The target is an LtfC/p132/Gp6 beta-sandwich domain-containing protein, and the sequence used here may be just one of its domains. The binder is an antibody Fv.

Target sequence: MTSPLIGGYDPDLRITLSVRQDFILLLRLKADDDGTAPNIHDIFPAGTTIDLRFYPDMAAVRAGTEIDGTAIQPTITDDGVFIRIESPIADKIPAKAEARLTVTYPSSYPNGDNLPWAKCRVARDD

Starting Fv: VH: EVQLQESGAELVRPGTSVKMSCKAAGYFSKYYSMGWVKQRPGHGLEWIGDIIPAIDYTNYNEKFKGKATLTADTSSSTAYMQLSSLTSEDSALYYCARESSEYDGGFGYWGQGTLVTVSA VL: DIVMTQSPASLSASVGETVTITCRASENIDNELTWYQQKQGKSPQLLVYNAKNLAEGVPSRFSGSGSGTQFSLKINSLQPEDFGSYYCQHDWGSPLTFGTGTKLEIK

The site takes in a short helix and the residues following it (Asp91 to Lys96), the end of the chain shown (Arg121 to Asp126), and nearby residues including Val19, Pro56, Asp57 and Ile67. It mixes charged side chains with small nonpolar patches.

Binder residues carry the prefix H: or L: for the heavy or light chain, and target residues have none. Numbering runs sequentially along each chain and follows no antibody scheme. Every structure and effect on binding described here is a computed prediction, presumably a reasonable guess, and none was measured. Each step mutated the incumbent, meaning the best design so far, and was compared with it.

## Step 1: H:Tyr32Glu

The first mutation replaced an aromatic ring in CDR-H1 with an acidic side chain. The starting Fv could not be placed reliably on the target, so H:Tyr32 had no known partners. The change was predicted to impair binding. The variant's placement was also uncertain, which left no contacts to explain the result.

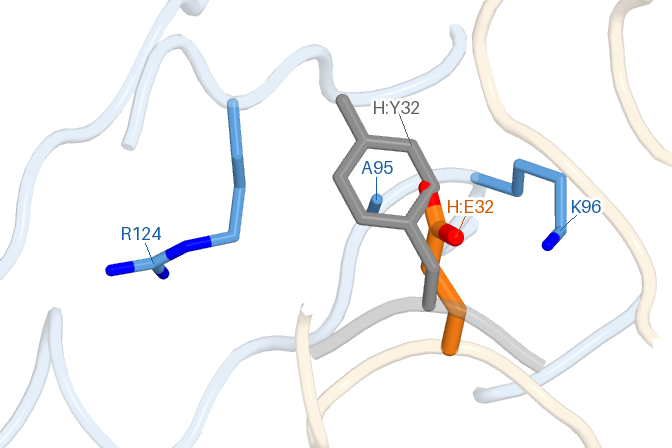
H:Tyr32Glu near target Ala95, Lys96 and Arg124, with the old side chain in gray, the new one in orange and target residues in blue. Dashes in these pictures mark polar contacts in a single prediction; some don't hold up in repeat predictions, and the text doesn't count them.

## Step 2: H:Asp104Asn

This mutation removed a negative charge from CDR-H3 while keeping nearly the same shape. The aspartate's contacts were unknown. The predicted effect was negative, and the binding mode stayed unresolved. The charge may have mattered, though no contact showed this.

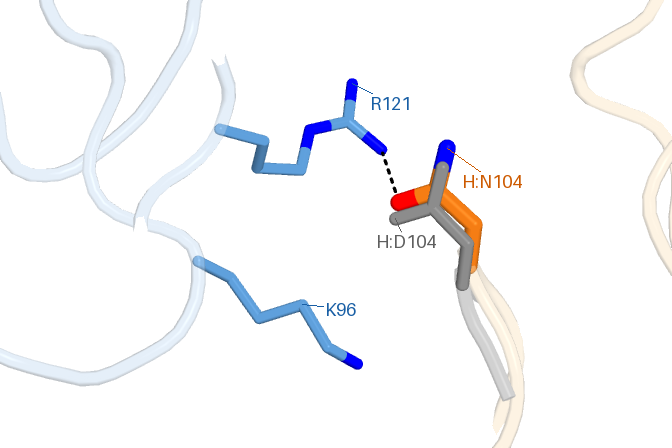
H:Asp104Asn with target Lys96 and Arg121.

## Step 3: H:Tyr32Met

H:Tyr32, still without defined contacts, was exchanged for a flexible, nonpolar methionine. The variant came out behind in the prediction and had no dependable pose. Hydrophobic character alone was apparently no substitute for the tyrosine.

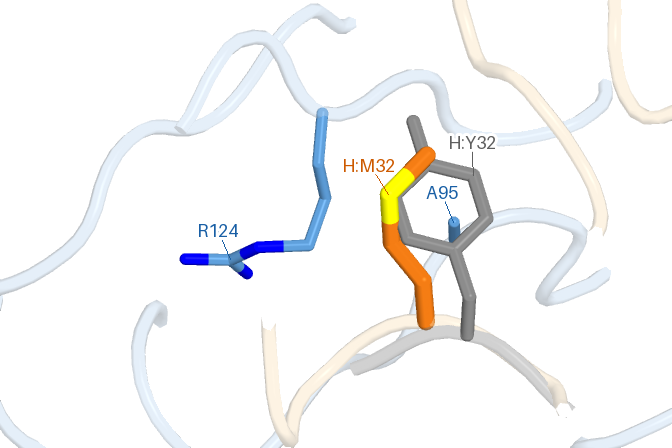
H:Tyr32Met with target Ala95 and Arg124.

## Step 4: H:Asp104Tyr

A large, neutral aromatic residue took the place of H:Asp104, whose partners were undetermined. This Fv was predicted to bind worse. With its orientation also in doubt, the added bulk could not be separated from the lost charge.

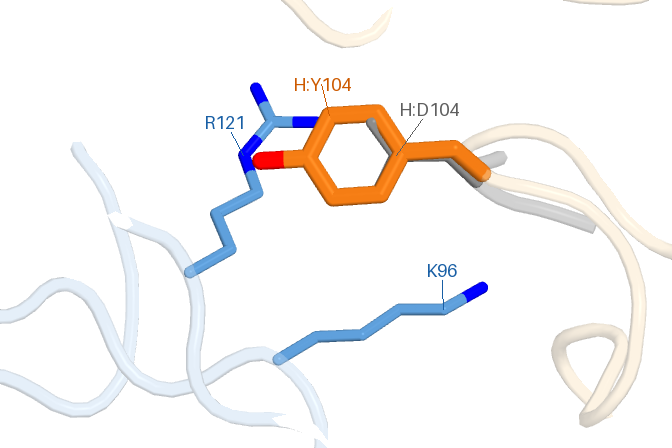
H:Asp104Tyr alongside target Lys96 and Arg121.

## Step 5: H:Asp104Leu

The same aspartate became leucine, a similarly branched side chain with no polar groups. The mutation was predicted to diminish binding, and again no clear pose emerged. Amide, aromatic and aliphatic replacements had all fallen short, which suggested a preference for the carboxylate.

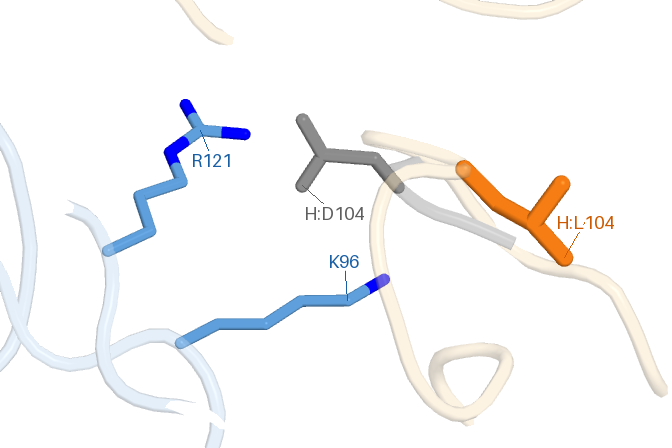
H:Asp104Leu beside target Lys96 and Arg121.

## Step 6: H:Tyr31Trp

This step enlarged the ring at H:Tyr31, a CDR-H1 residue with no assignable contacts. The predicted effect on binding was negative. The extra aromatic surface did not settle the Fv onto the target, and the cause of the decline was unclear.

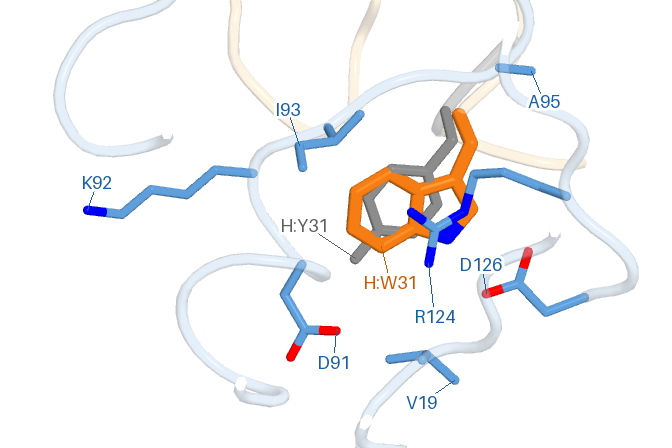
H:Tyr31Trp among target residues including Val19, Asp91, Ala95, Arg124 and Asp126.

## Step 7: H:Tyr32Gln

Glutamine offered hydrogen-bonding groups without a ring or a charge in place of H:Tyr32, whose role was still unknown. It came out behind in the prediction, with no trustworthy placement. Like glutamate and methionine, it lacked the phenol group, a possible common cause.

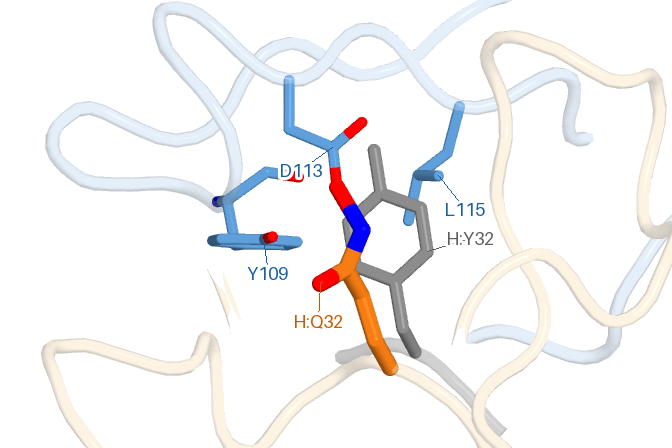
H:Tyr32Gln with target Tyr109, Asp113 and Leu115, the old binder laid onto the new pose.

## Step 8: H:Tyr57Val

In CDR-H2, H:Tyr57 had no established contacts and was shortened to a beta-branched valine. The change was predicted to impair binding. The pose remained too uncertain to say why, and the starting Fv stayed the incumbent.

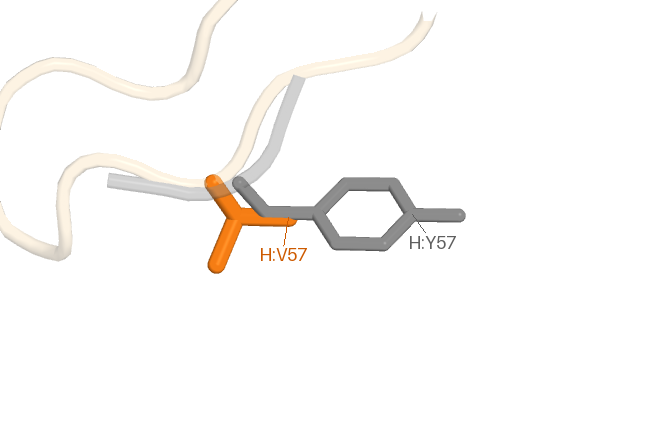
H:Tyr57Val, with the old binder laid onto the new pose and no target residue close enough to draw.

## Step 9: H:Tyr103Pro

Proline, whose ring restricts the backbone, replaced H:Tyr103 in CDR-H3. The tyrosine had no identifiable partners. The mutation was predicted to improve binding, and the variant became the incumbent.

The Fv now had a well-defined pose, in which H:Pro103 accepted a backbone hydrogen bond from Arg121 and lay against Ala123. Proline may have held the loop in a shape suited to this strand, although removing the bulky tyrosine could also have helped.

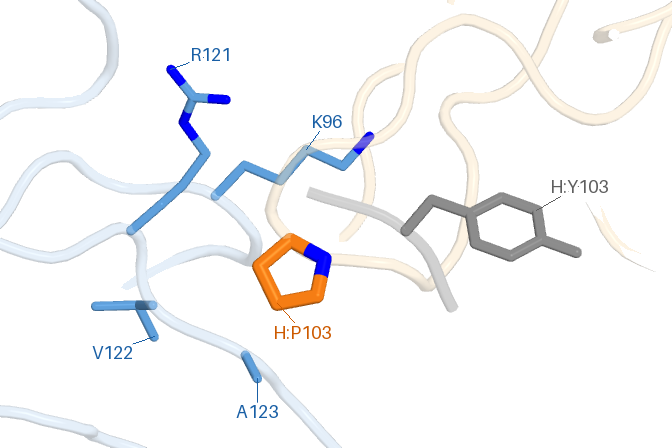
H:Tyr103Pro with target Lys96, Arg121, Val122 and Ala123, the old binder laid onto the new pose.

## Step 10: H:Asn59Ile

H:Asn59 in CDR-H2 formed a hydrogen bond with Asp57 and was changed to isoleucine. The variant was predicted to bind worse, and its pose became unreliable. Isoleucine cannot donate a side-chain hydrogen bond, so it probably left the target's carboxylate facing a nonpolar group.

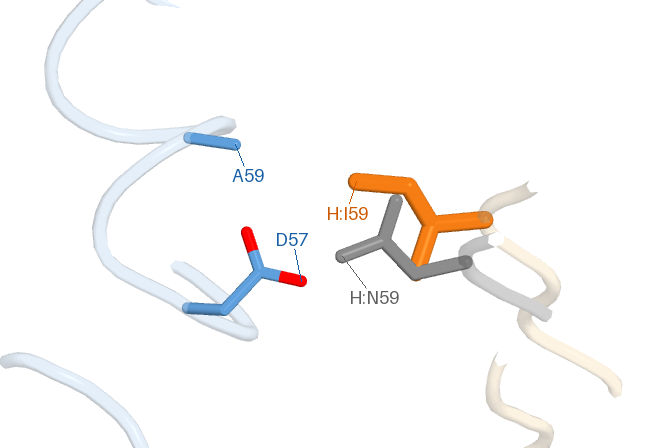
H:Asn59Ile with target Asp57 and Ala59.

## Step 11: H:Gly108Ala

A methyl group was added at H:Gly108, a CDR-H3 position with no consistent target contact. Predicted binding was essentially unchanged, and the incumbent was kept. The alanine did not engage the target either. A backbone hydrogen bond from H:Gly105 to Lys96 disappeared, apparently at little cost.

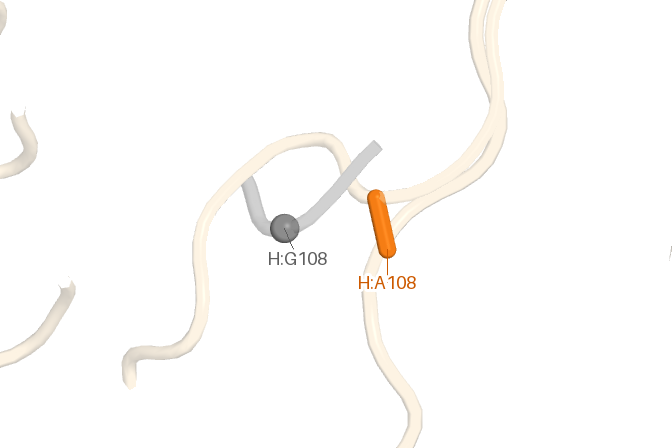
H:Gly108Ala, with no target residue close enough to draw.

## Step 12: H:Gly106Ser

H:Gly106, also in CDR-H3, only grazed Lys96 and was replaced by serine. This was predicted to diminish binding sharply, and the Fv no longer had a defined placement. So light a contact hardly explained the loss. The loop may have needed a backbone conformation that favors glycine, or lacked room for a side chain.

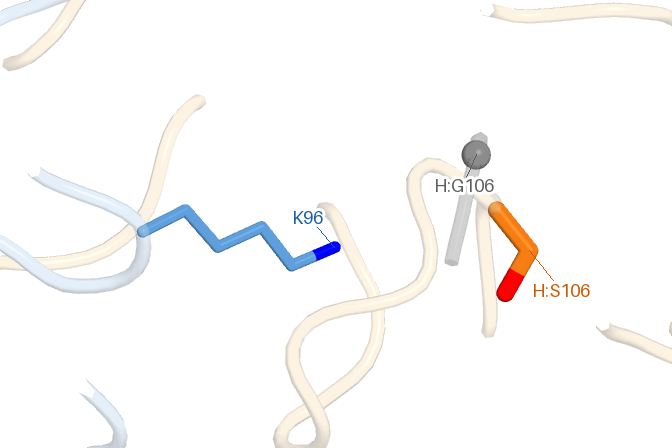
H:Gly106Ser with target Lys96.

## Step 13: H:Phe28Tyr

This mutation added a hydroxyl to H:Phe28 in CDR-H1, which made no persistent contact with the target. The predicted effect was positive, and the new incumbent carried H:Phe28Tyr + H:Tyr103Pro.

H:Tyr28 rested against Val19 and Asp126 and formed a backbone-to-backbone hydrogen bond with Asp126. H:Tyr31 gained contact with Val19, while H:Tyr32 met Arg124 and bonded to the Asp126 backbone. In exchange, H:Tyr31 and H:Ile55 left Pro94, and H:Gly105 lost its bond to Lys96. The hydroxyl had no evident partner, so the gain probably came from CDR-H1 reseating against the end of the target chain.

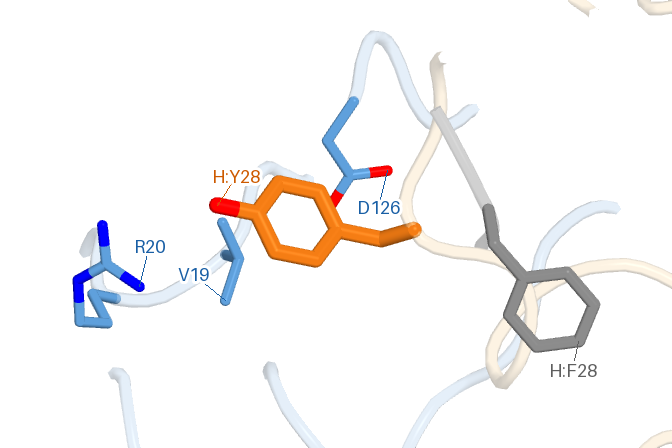
H:Phe28Tyr with target Val19, Arg20 and Asp126, the old binder laid onto the new pose.

## Step 14: H:Pro103Ile

In this incumbent, H:Pro103 made only glancing contact with Lys96 and Arg121. Its replacement by isoleucine came out behind in the prediction.

H:Ile103 formed a backbone hydrogen bond with Lys96, but CDR-H1 shifted. H:Tyr28 lost its contacts with Val19 and Asp126, H:Tyr27 engaged Asp126 instead, and H:Tyr31 returned to Pro94. With both tyrosine and isoleucine faring worse here, proline seemed to act through loop shape more than direct contact.

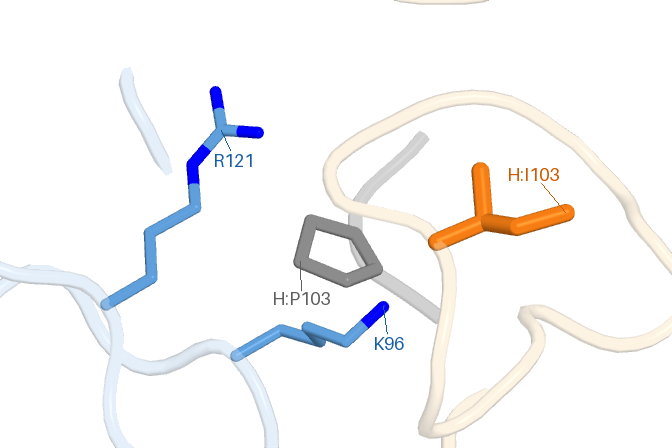
H:Pro103Ile with target Lys96 and Arg121.

## Step 15: H:Tyr31Phe

H:Tyr31 lay against Val19, Asp91 and Arg124. Its side chain bonded to the Asp91 backbone, and its own backbone paired with that of Ala95. Removing the hydroxyl was predicted to impair binding severely.

H:Phe31 kept the packing and the Ala95 bond and also touched Asp126, but lost the bond to Asp91. H:Tyr28 and H:Tyr32 both lost their bonds to the Asp126 backbone, and H:Tyr32 left Arg124. Regained contacts of H:Ile55 with Pro94 and H:Gly105 with Lys96 did not compensate. A ring here seemed costly when no hydroxyl anchored it.

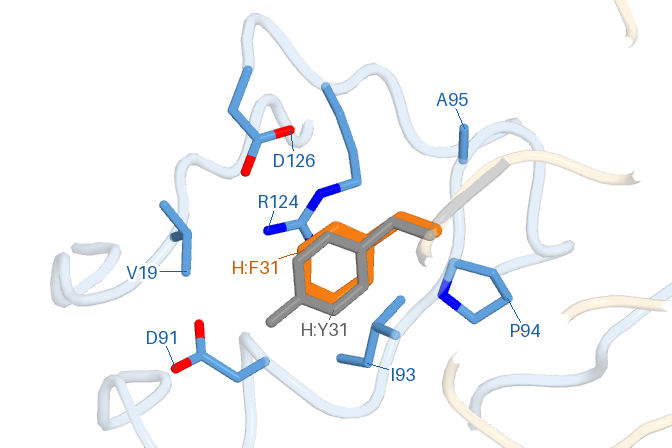
H:Tyr31Phe among target residues including Val19, Asp91, Ala95, Arg124 and Asp126.

## Step 16: H:Tyr31Ala

The same tyrosine, with its packing and its bonds to Asp91 and Ala95, was cut back to alanine. This was predicted to boost binding greatly, and the variant became the incumbent.

H:Ala31 kept the backbone bond with Ala95 and the contact with Arg124. H:Tyr28 now packed against Asp91 and Arg124 and took over the hydrogen bond to the Asp91 backbone. The two tyrosines had probably competed for one space. That would fit the other variants, since phenylalanine and tryptophan kept the bulk without supplying the hydroxyl, whereas alanine made room for a neighbor that could supply it.

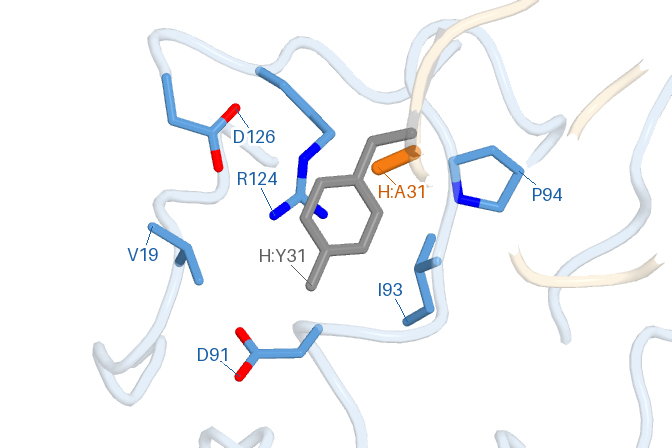
H:Tyr31Ala among target residues including Val19, Asp91, Pro94, Arg124 and Asp126.

## Step 17: H:Tyr32Gln

The mutation from step 7 was tried on the new incumbent. Here H:Tyr32 packed against Ala95, Arg124 and Asp126, with hydrogen bonds to the backbones of Arg124 and Asp126 and to the Asp126 side chain. The variant was predicted to bind far worse, and its pose could not be determined with confidence. Glutamine presumably could not match the ring's flat surface or the reach of its hydroxyl, shortcomings shared by glutamate and methionine.

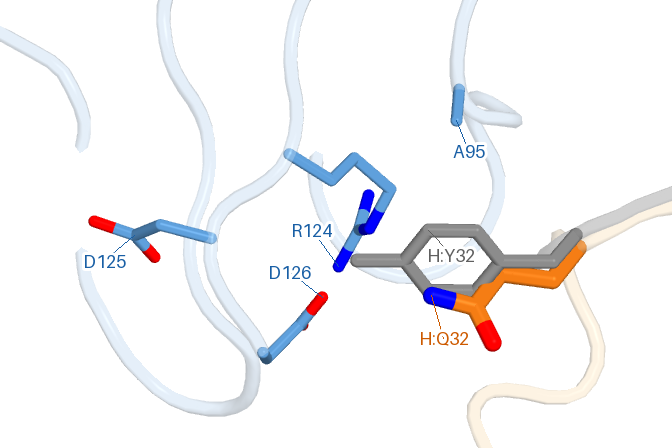
H:Tyr32Gln with target Ala95, Arg124, Asp125 and Asp126, the variant laid onto the earlier design's pose.

## The best design

The best design was the incumbent from step 16, H:Phe28Tyr + H:Tyr31Ala + H:Tyr103Pro. It was predicted to bind far better than the starting Fv and had a confidently modelled interface, formed by the three heavy-chain CDRs.

Final Fv: VH: EVQLQESGAELVRPGTSVKMSCKAAGYYSKAYSMGWVKQRPGHGLEWIGDIIPAIDYTNYNEKFKGKATLTADTSSSTAYMQLSSLTSEDSALYYCARESSEPDGGFGYWGQGTLVTVSA VL: DIVMTQSPASLSASVGETVTITCRASENIDNELTWYQQKQGKSPQLLVYNAKNLAEGVPSRFSGSGSGTQFSLKINSLQPEDFGSYYCQHDWGSPLTFGTGTKLEIK

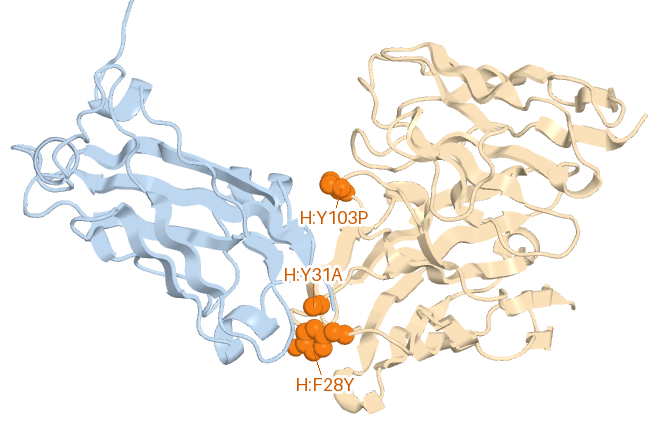
The final complex, with the target in pale blue, the binder in pale orange and the side chains that differ from the start as orange spheres.

## What the target wants

The predictions favored a CDR-H1 with two tyrosines and a small residue between them. H:Tyr28 covered Val19, Asp91, Arg124 and Asp126, while H:Tyr32 covered Ala95, Arg124 and Asp126. Both combined packing with hydrogen bonds to the target backbone. H:Ala31 paired with the Ala95 backbone and appeared to leave room for H:Tyr28.

In CDR-H3, the model placed acidic side chains against the target's basic ones, with salt bridges from H:Glu99 to Lys96 and from H:Asp104 to Arg121. The backbones of H:Ser100 and H:Glu102 also bonded to Lys96. H:Pro103 and H:Gly106 were favored, probably for the loop shape they allowed. In CDR-H2, Asp57 took hydrogen bonds from H:Tyr57 and H:Asn59, and H:Tyr57 also packed against Pro56. H:Ile52 and H:Ile55 made nonpolar contacts with Pro94 and Ile67, respectively, though neither was varied.

The predictions argued against a bulky ring at H:31, a non-aromatic residue at H:32, nonpolar replacements at H:57 or H:59, giving up the proline at H:103 or the charge at H:104, and even a small side chain at H:106. The evidence for H:57 and H:104 was less secure, because those mutations were tested before the Fv had a reliable pose.